# Designing a minibinder against ribosomal protein bL17

The target was large ribosomal subunit protein bL17 from the Parcubacteria group.

Target sequence: MRKLKKGKKFSRKRDQRRALLRNLSVELFSHGRIKTTEAKAKELRRFAEKFITTAKKGDLASRRRLLKFLPKKTVQKLFQEIAPRYAERKGGYTRIIKLEPRRSDSSKMALIELIK

Starting binder: DDDELKEYKEFLKILLKIKKYVKKLIKRYEKKIKNGDNPREYRYKRDASKKYLKKIEKNIVEAKKEIRRLAQ

Backbone model:
């Protein structure tokens, strides 16, 4: 097997993690809730709340920033529907509900959802 | 340039939809207040939404100004 160089190894793992977080964010914003591992839900919460705070600024600079990470459709929904719902809040846009461990591998599972 | 103009036109469309949605939220909150449904909480939400609406309206004006400048 080919030995990966240090920089190449970190770049691949970071890209895979960012792609996962992007996909989880898209699902969360599209459906309002998502089931995933507890670890991923906690990490997703940090990213999702930052995305909502950025969208609440309502300016083009914020849209450009979000488009670097999220698909155009998701950014549009963030601006048009999600961010306005939280105009009165300074955070706390999501909650995490712990679920039963997954049977296949006993992973700690959680439901993360947008606060109504 | 043409790319920046297109970007601002697209963003203006988004801002107009935000304005429409926020106006609907304000109407919903005003109904809650009138019906006595947690009126203190919904008055706070309404006032925050009105402040947000003013920000969006300012951004609409700025986007229209930039579109005009870029189209010259």
């Amino acid at each position: 097997m080919r030995k990966l160089k240090k920089g190449k190894k970190f770049s691949r793992k970071r890209d895979q993690r960012r792609a996962l977080l992007r996909n989880l964010s898209v699902e969360l914003f599209s459906h309002g809730r998502i089931k995933t591992t507890e670890a991923k839900a906690k990490e997703l919460r940090r990213f999702a709340e930052k995305f909502i705070t950025t969208a609440k600024k309502g300016d083009l600079a914020s849209r450009r920033r979000l488009l670097k990470f999220l698909p155009k459709k998701t950014v549009q929904k963030l601006f048009q529907e999600i961010a306005p719902r939280y105009a009165e809040r300074k955070g706390g846009y999501t909650r995490i509900i712990k679920l039963e461990p997954r049977r296949s591998d006993s992973s700690k599972m959680a439901l993360i959802e947008l606060i109504k | 340039d043409d790319d920046e103009l297109k970007e601002y036109k697209e963003f203006l469309k988004i801002l107009l939809k935000i304005k429409k949605y926020v106006k609907k939220l304000i109407k919903r909150y005003e109904k809650k207040i009138k019906n006595g449904d947690n009126p203190r909480e919904y008055r706070y939400k309404r006032d925050a939404s009105k402040k947000y609406l003013k920000k969006i309206e300012k951004n609409i004006v700025e986007a229209k100004k930039e579109i005009r400048r870029l189209a010259q």

All structures and binding effects described here, however plausible, were computed and not measured.

## The basic face of the target

The first design combined E7→R and K55→E, and the takeaway was a large drop in predicted binding. In binder helix 1, E7 had rested against target L60 and R64 and formed a salt bridge with R64. Arginine put like charges together there, and binder E10 lost its salt bridges too. In helix 2, E55 lacked the hydrogen bond that K55 had made to the backbone of target K56. Either charge reversal could have been responsible.

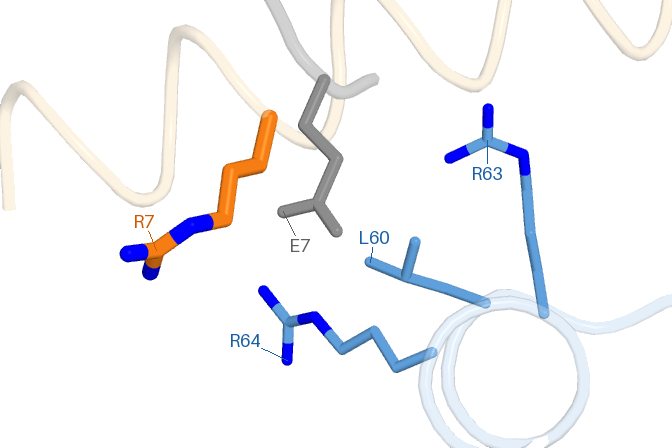
E7→R near target L60, R63 and R64, with the old side chain in gray, the new one in orange and target residues in blue. In every panel, a dashed line is a polar contact in that particular model; some don't hold up in repeat predictions, and the text doesn't count them.

Binding was next evaluated for K13→Q, which was predicted neither to help nor to hurt. Neither side chain at this helix 1 position kept steady contact with the target, which probably explained why the charge was dispensable. The starting binder remained the current lead.

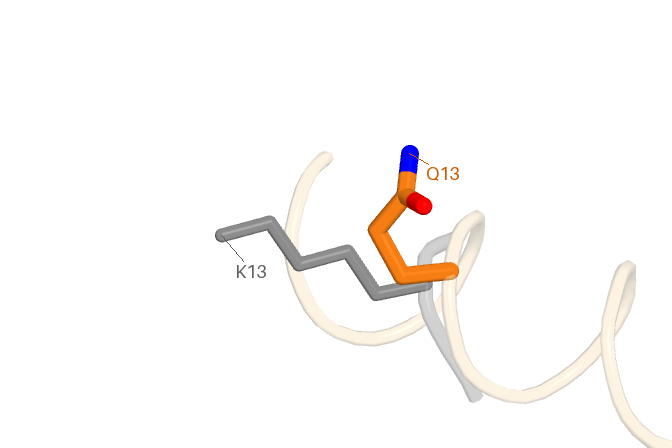
K13→Q, with no target residue near enough to be drawn.

## Helix 2 and the target surface from K56 to E88

With Y8→T and Y52→F in place, predicted binding was about the same. Threonine still touched target L60, and phenylalanine lay against target K56, P84 and A87 as tyrosine had, suggesting that the ring mattered more than its hydroxyl. Meanwhile binder E7 left target L60 and R64 and paired with R63 and K72. Neither replacement was kept.

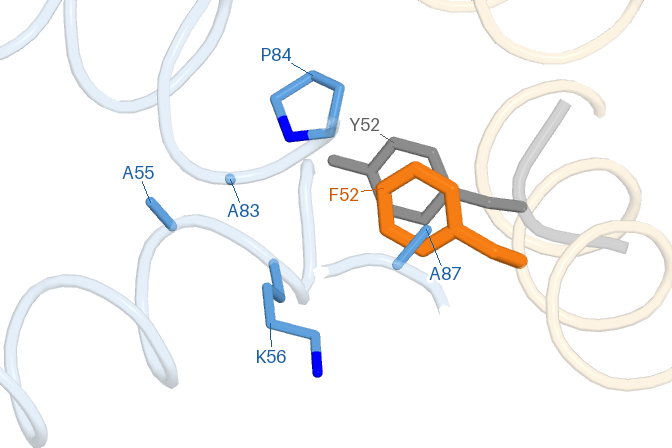
Y52→F among target A55, K56, A83, P84 and A87.

With E10→D and Y52→L, the modelled binder held the target far less firmly. Binder E10 had formed salt bridges with target R63 and K72, whereas aspartate, one carbon shorter, only grazed K72. Leucine at 52 kept target P84 and A87 but lost K56. Both side chains appeared to fall short, though their effects could not be separated.

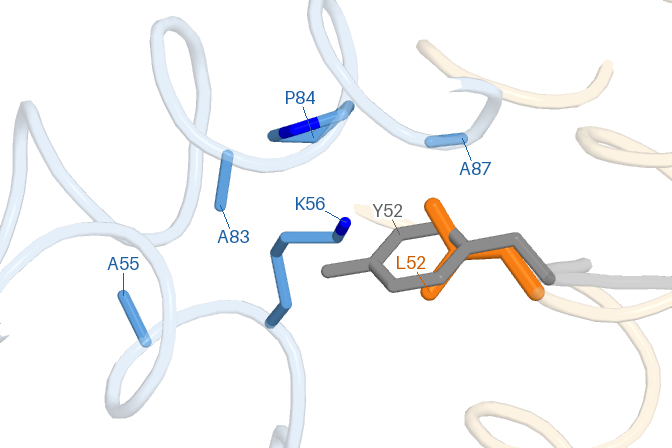
Y52→L beside target K56, P84 and A87.

Following E4→D and K45→H, the binder was expected to bind less tightly. Either acid at position 4 only brushed target R64, and histidine at 45 lay against target E88 as lysine had. Elsewhere, binder E7 packed less closely on target R64, and binder K17 left target Q80. Histidine is mostly uncharged and may have attracted E88 less, but the contacts offered no clear explanation.

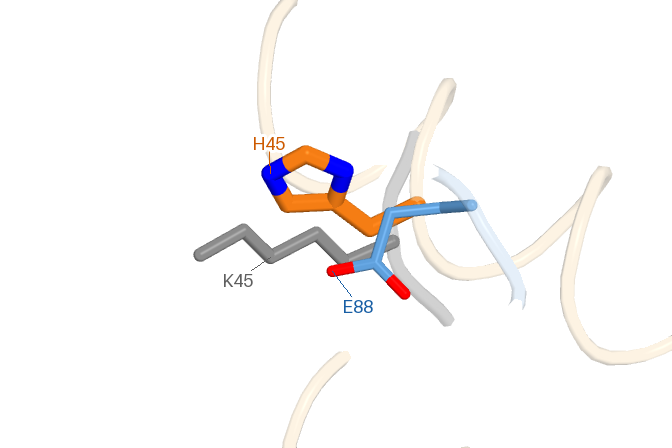
K45→H next to target E88.

The single replacement Y52→G sharply lowered predicted affinity. Without a side chain, the position lost target K56 and P84 and scarcely reached A87. Binder Y21 also slipped from target P84 to Q80, and a new salt bridge between binder K51 and target E88 did not compensate. The ring was probably an anchor, although glycine can also destabilize a helix.

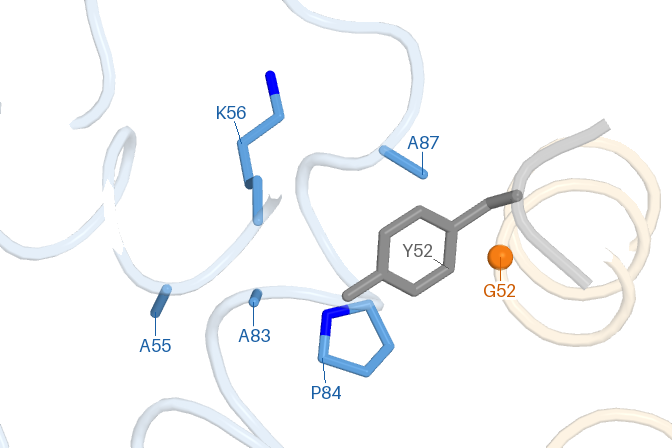
Y52→G facing target K56, P84 and A87.

For E4→Y with K55→E, the takeaway was that predicted binding deteriorated greatly. Position 4 went from grazing target R64 to having no steady contact. Binder E55 again lacked the hydrogen bond to the backbone of target K56, as expected for a carboxylate, which cannot donate one. K55→E had now appeared in two much weaker designs, making it the likelier cause, though it was never tried alone.

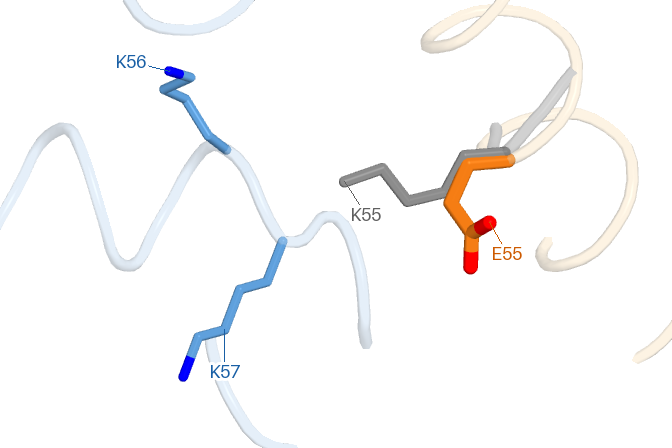
K55→E near target K56 and K57.

## The target surface from G58 to Q80

Evaluation of F11→Y showed neither gain nor loss in predicted binding. In helix 1, phenylalanine had nestled among target D59, L60, R63 and F79. Tyrosine kept D59 and L60 and added hydrogen bonds to the backbone of G58 and L60, but gave up R63 and F79. The polar gain seemed to offset the lost packing, and the current lead stayed as it was.

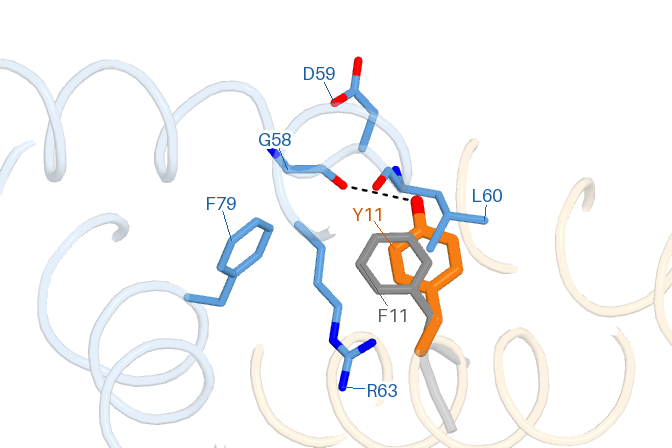
F11→Y among target G58, D59, L60, R63 and F79.

With E7→Y and N59→M in place, the binder was predicted to bind far worse. Tyrosine removed the charge that had paired with target R64, and methionine removed the amide through which binder N59 had bonded to the backbone of target G58. The variant could not be placed reliably on the target, so its new contacts were unknown.

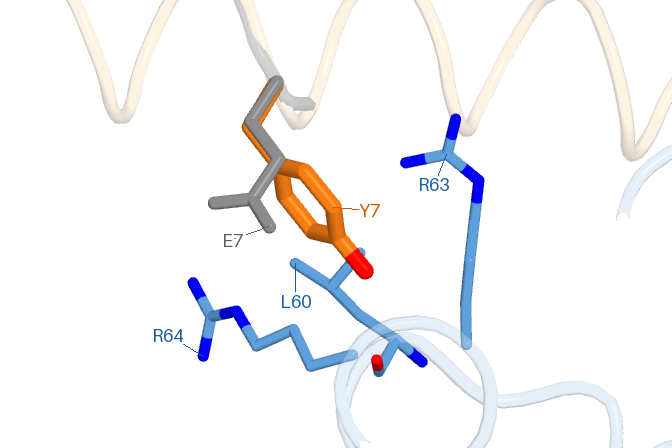
E7→Y near target L60, R63 and R64, with the variant laid onto the earlier design's pose.

With K17→R and Y52→H, the modelled binder held the target about as firmly as the current lead. Arginine leaned on target Q80 as lysine had, and histidine preserved the contacts with target K56, P84 and A87. A smaller, more polar ring thus seemed sufficient at 52, perhaps because it was still flat. Neither replacement was carried forward.

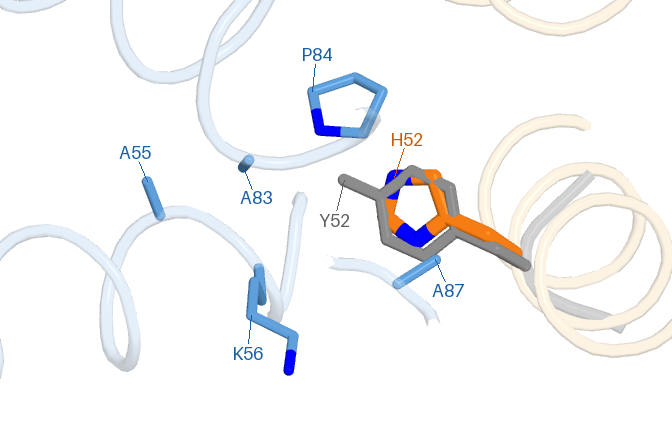
Y52→H beside target K56, P84 and A87.

Following E10→W, the binder was expected to bind much less tightly. Tryptophan lay against target R63 and Q76 but could not replace the salt bridges to R63 and K72. Binder I14 also lost target R63, and binder Y44 lost target E88. This isolated replacement suggested that the basic patch was better met by charge than by bulk.

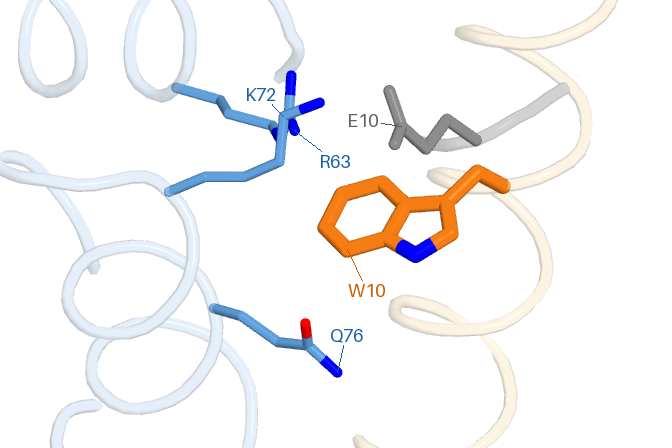
E10→W among target R63, K72 and Q76.

## Aromatic rings around target P84

Y21→F raised predicted affinity. Tyrosine at this helix 1 position had touched only target P84, while phenylalanine also reached E81 and R85. Removing the hydroxyl may have let the ring settle against the proline and the nonpolar stems of its neighbours without burying a polar group. This design became the current lead.

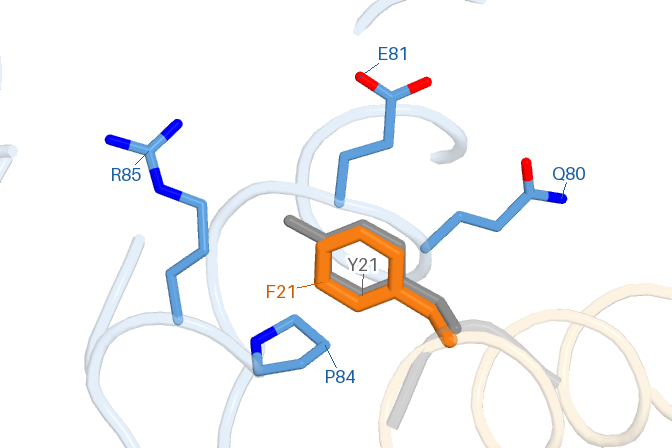
Y21→F beside target Q80, E81, P84 and R85.

The takeaway for Y52→W was a steep fall in predicted binding. Tryptophan kept target K56 and P84, left A87, reached G58, F79 and A83, and bonded to the F79 backbone. However, binder F11 lost target F79, binder E10 lost its salt bridge to target R63, and binder K17 lost target Q80. The larger ring apparently won its contacts at the expense of helix 1.

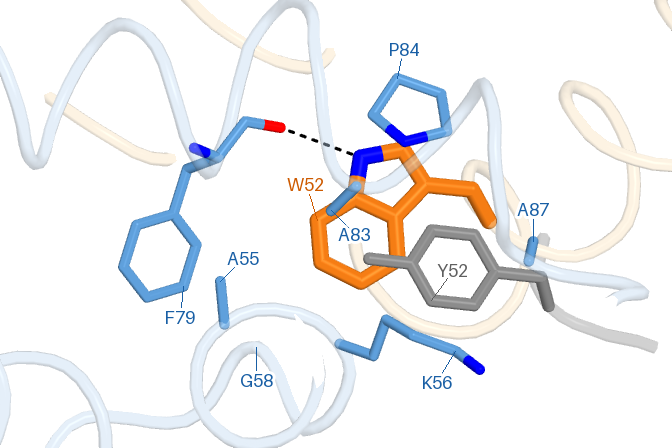
Y52→W among target K56, G58, F79, A83, P84 and A87.

## The start of helix 1 and the middle of helix 2

Binding was evaluated for E10→Q with F11→H, a pair that hurt it in the prediction. Neutral glutamine made no salt bridges and only skimmed target R63. Histidine retained the old ring's contacts and added hydrogen bonds to the backbone of target G58 and L60, while binder K55 lost its bond to target K56. The missing charge fitted the earlier results at position 10, but histidine could have contributed.

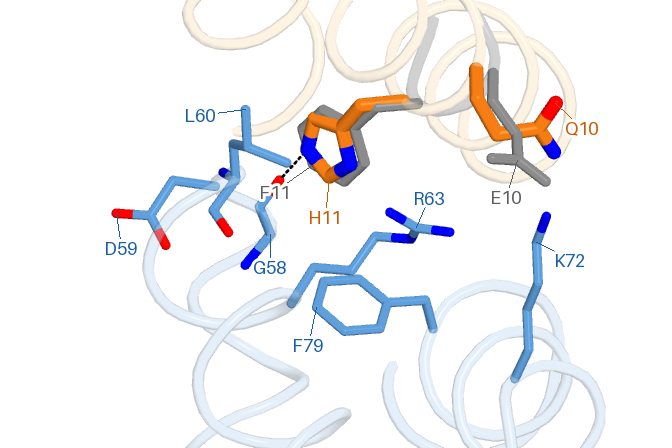
E10→Q and F11→H near target G58, D59, L60, R63, K72 and F79.

With E4→R and Y8→P in place, computed binding stayed about the same, and the pair was not kept. Neither new residue touched the target steadily, so the faint contact with target R64 and the packing on L60 were gone. Binder Y52 gained a hydrogen bond to the backbone of target K56. Tolerance of even proline, which disrupts helices, suggested that these positions were peripheral.

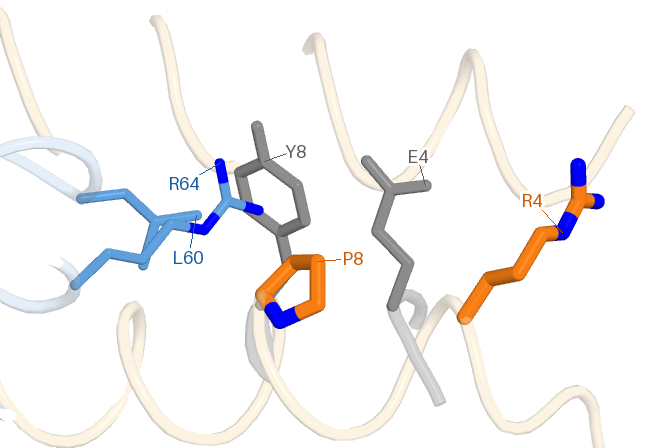
E4→R and Y8→P near target L60 and R64.

With A48→M and Y52→L, the modelled grip on the target was much weaker. Methionine touched target E88 as alanine had, but leucine retained only target P84. Binder L25 lost target P84 as well, and binder K45 lost target E88. Both designs containing L52 had fared badly, suggesting that a branched chain was a poor substitute for a ring, although crowding by methionine remained possible.

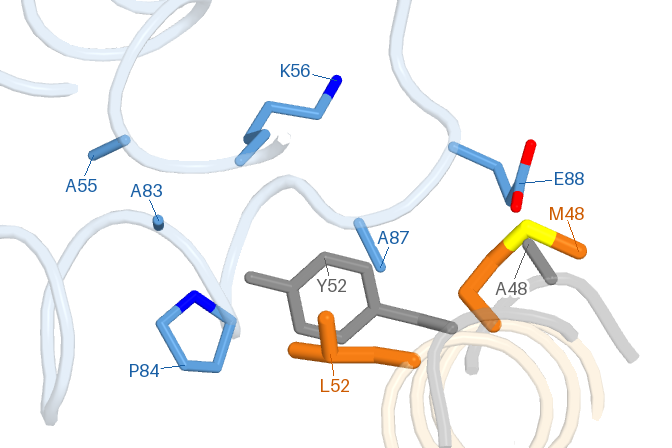
A48→M and Y52→L near target K56, P84, A87 and E88.

Following E7→G, the binder was expected to bind less tightly. Glycine barely reached target L60 and R64, and the salt bridge to R64 disappeared. Tested alone, this replacement supported a role for the glutamate, though a more flexible helix may have added to the cost.

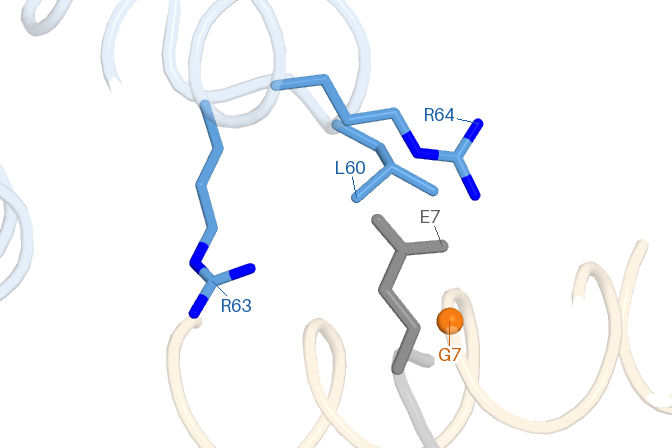
E7→G near target L60, R63 and R64.

## The middle of helix 1

V22→T raised predicted affinity, and the design became the current lead. Valine had rested on target P84, whereas threonine, similar in shape but polar, hardly touched it. A hydroxyl might suit a partly exposed position, but the contacts did not account for the gain.

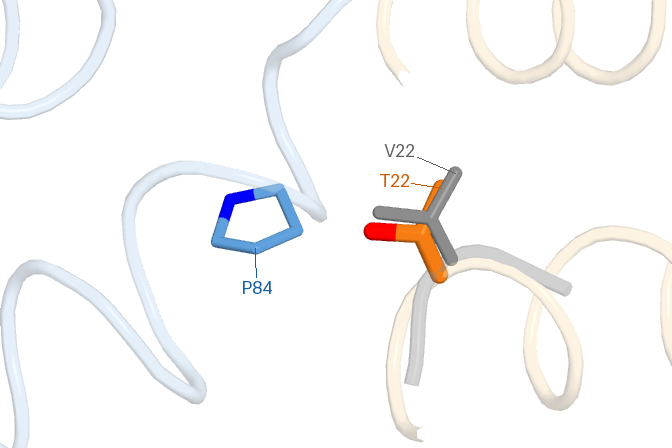
V22→T next to target P84.

For K17→N with I18→A, the takeaway was that predicted binding improved. Asparagine stayed against target Q80 and added a hydrogen bond to it. Alanine kept Q80 but gave up isoleucine's contact with target F79. Binder E7 regained packing on target R64, and binder Y52 gained target A83 and a bond to the backbone of target K56. Smaller side chains may have let both helices sit closer, though neither replacement could be credited alone. Both were kept.

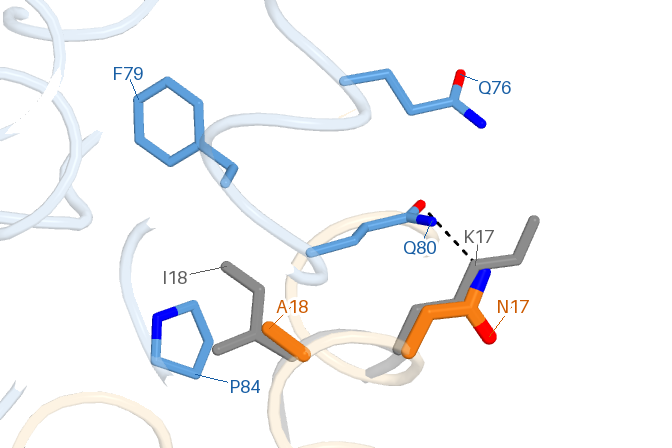
K17→N and I18→A near target Q76, F79, Q80 and P84.

The best design overall therefore carried K17→N, I18→A, Y21→F and V22→T. It was predicted to bind far better than the starting binder, with a confidently modelled interface.

Final binder: DDDELKEYKEFLKILLNAKKFTKKLIKRYEKKIKNGDNPREYRYKRDASKKYLKKIEKNIVEAKKEIRRLAQ

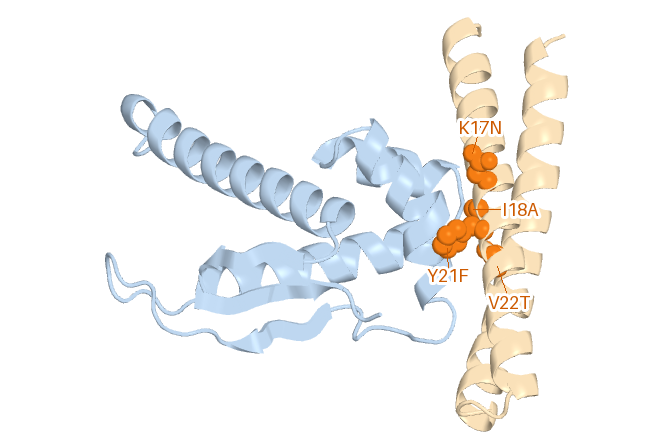
The final complex, with the target in pale blue, the binder in pale orange and side chains that differ from the start as orange spheres.

## What this target wants from a binder

On helix 1, the predictions favored glutamates at 7 and 10, facing target R63, R64 and K72, and a ring at 11 against target D59 and L60. Binder I14, never varied, lay against target R63, Q76, F79 and Q80. Further along, they favored asparagine at 17 together with alanine at 18 beside target Q80, phenylalanine at 21 on target P84, and threonine at 22. Binder positions 8 and 13 appeared permissive.

On helix 2, the predictions favored a single aromatic ring at 52, spanning target K56, P84 and A87. Tyrosine, phenylalanine and histidine all appeared to fit. With less certainty, since these were changed only in pairs, they favored keeping binder K45 and A48 beside target E88, and binder K55 and N59 as hydrogen bond donors to the backbone of target K56 and G58.

The predictions argued against giving up either glutamate at 7 or 10, against an acid at 55, and against glycine, tryptophan or probably leucine at 52. Added contacts were no guarantee of better predicted binding, especially when they displaced existing ones.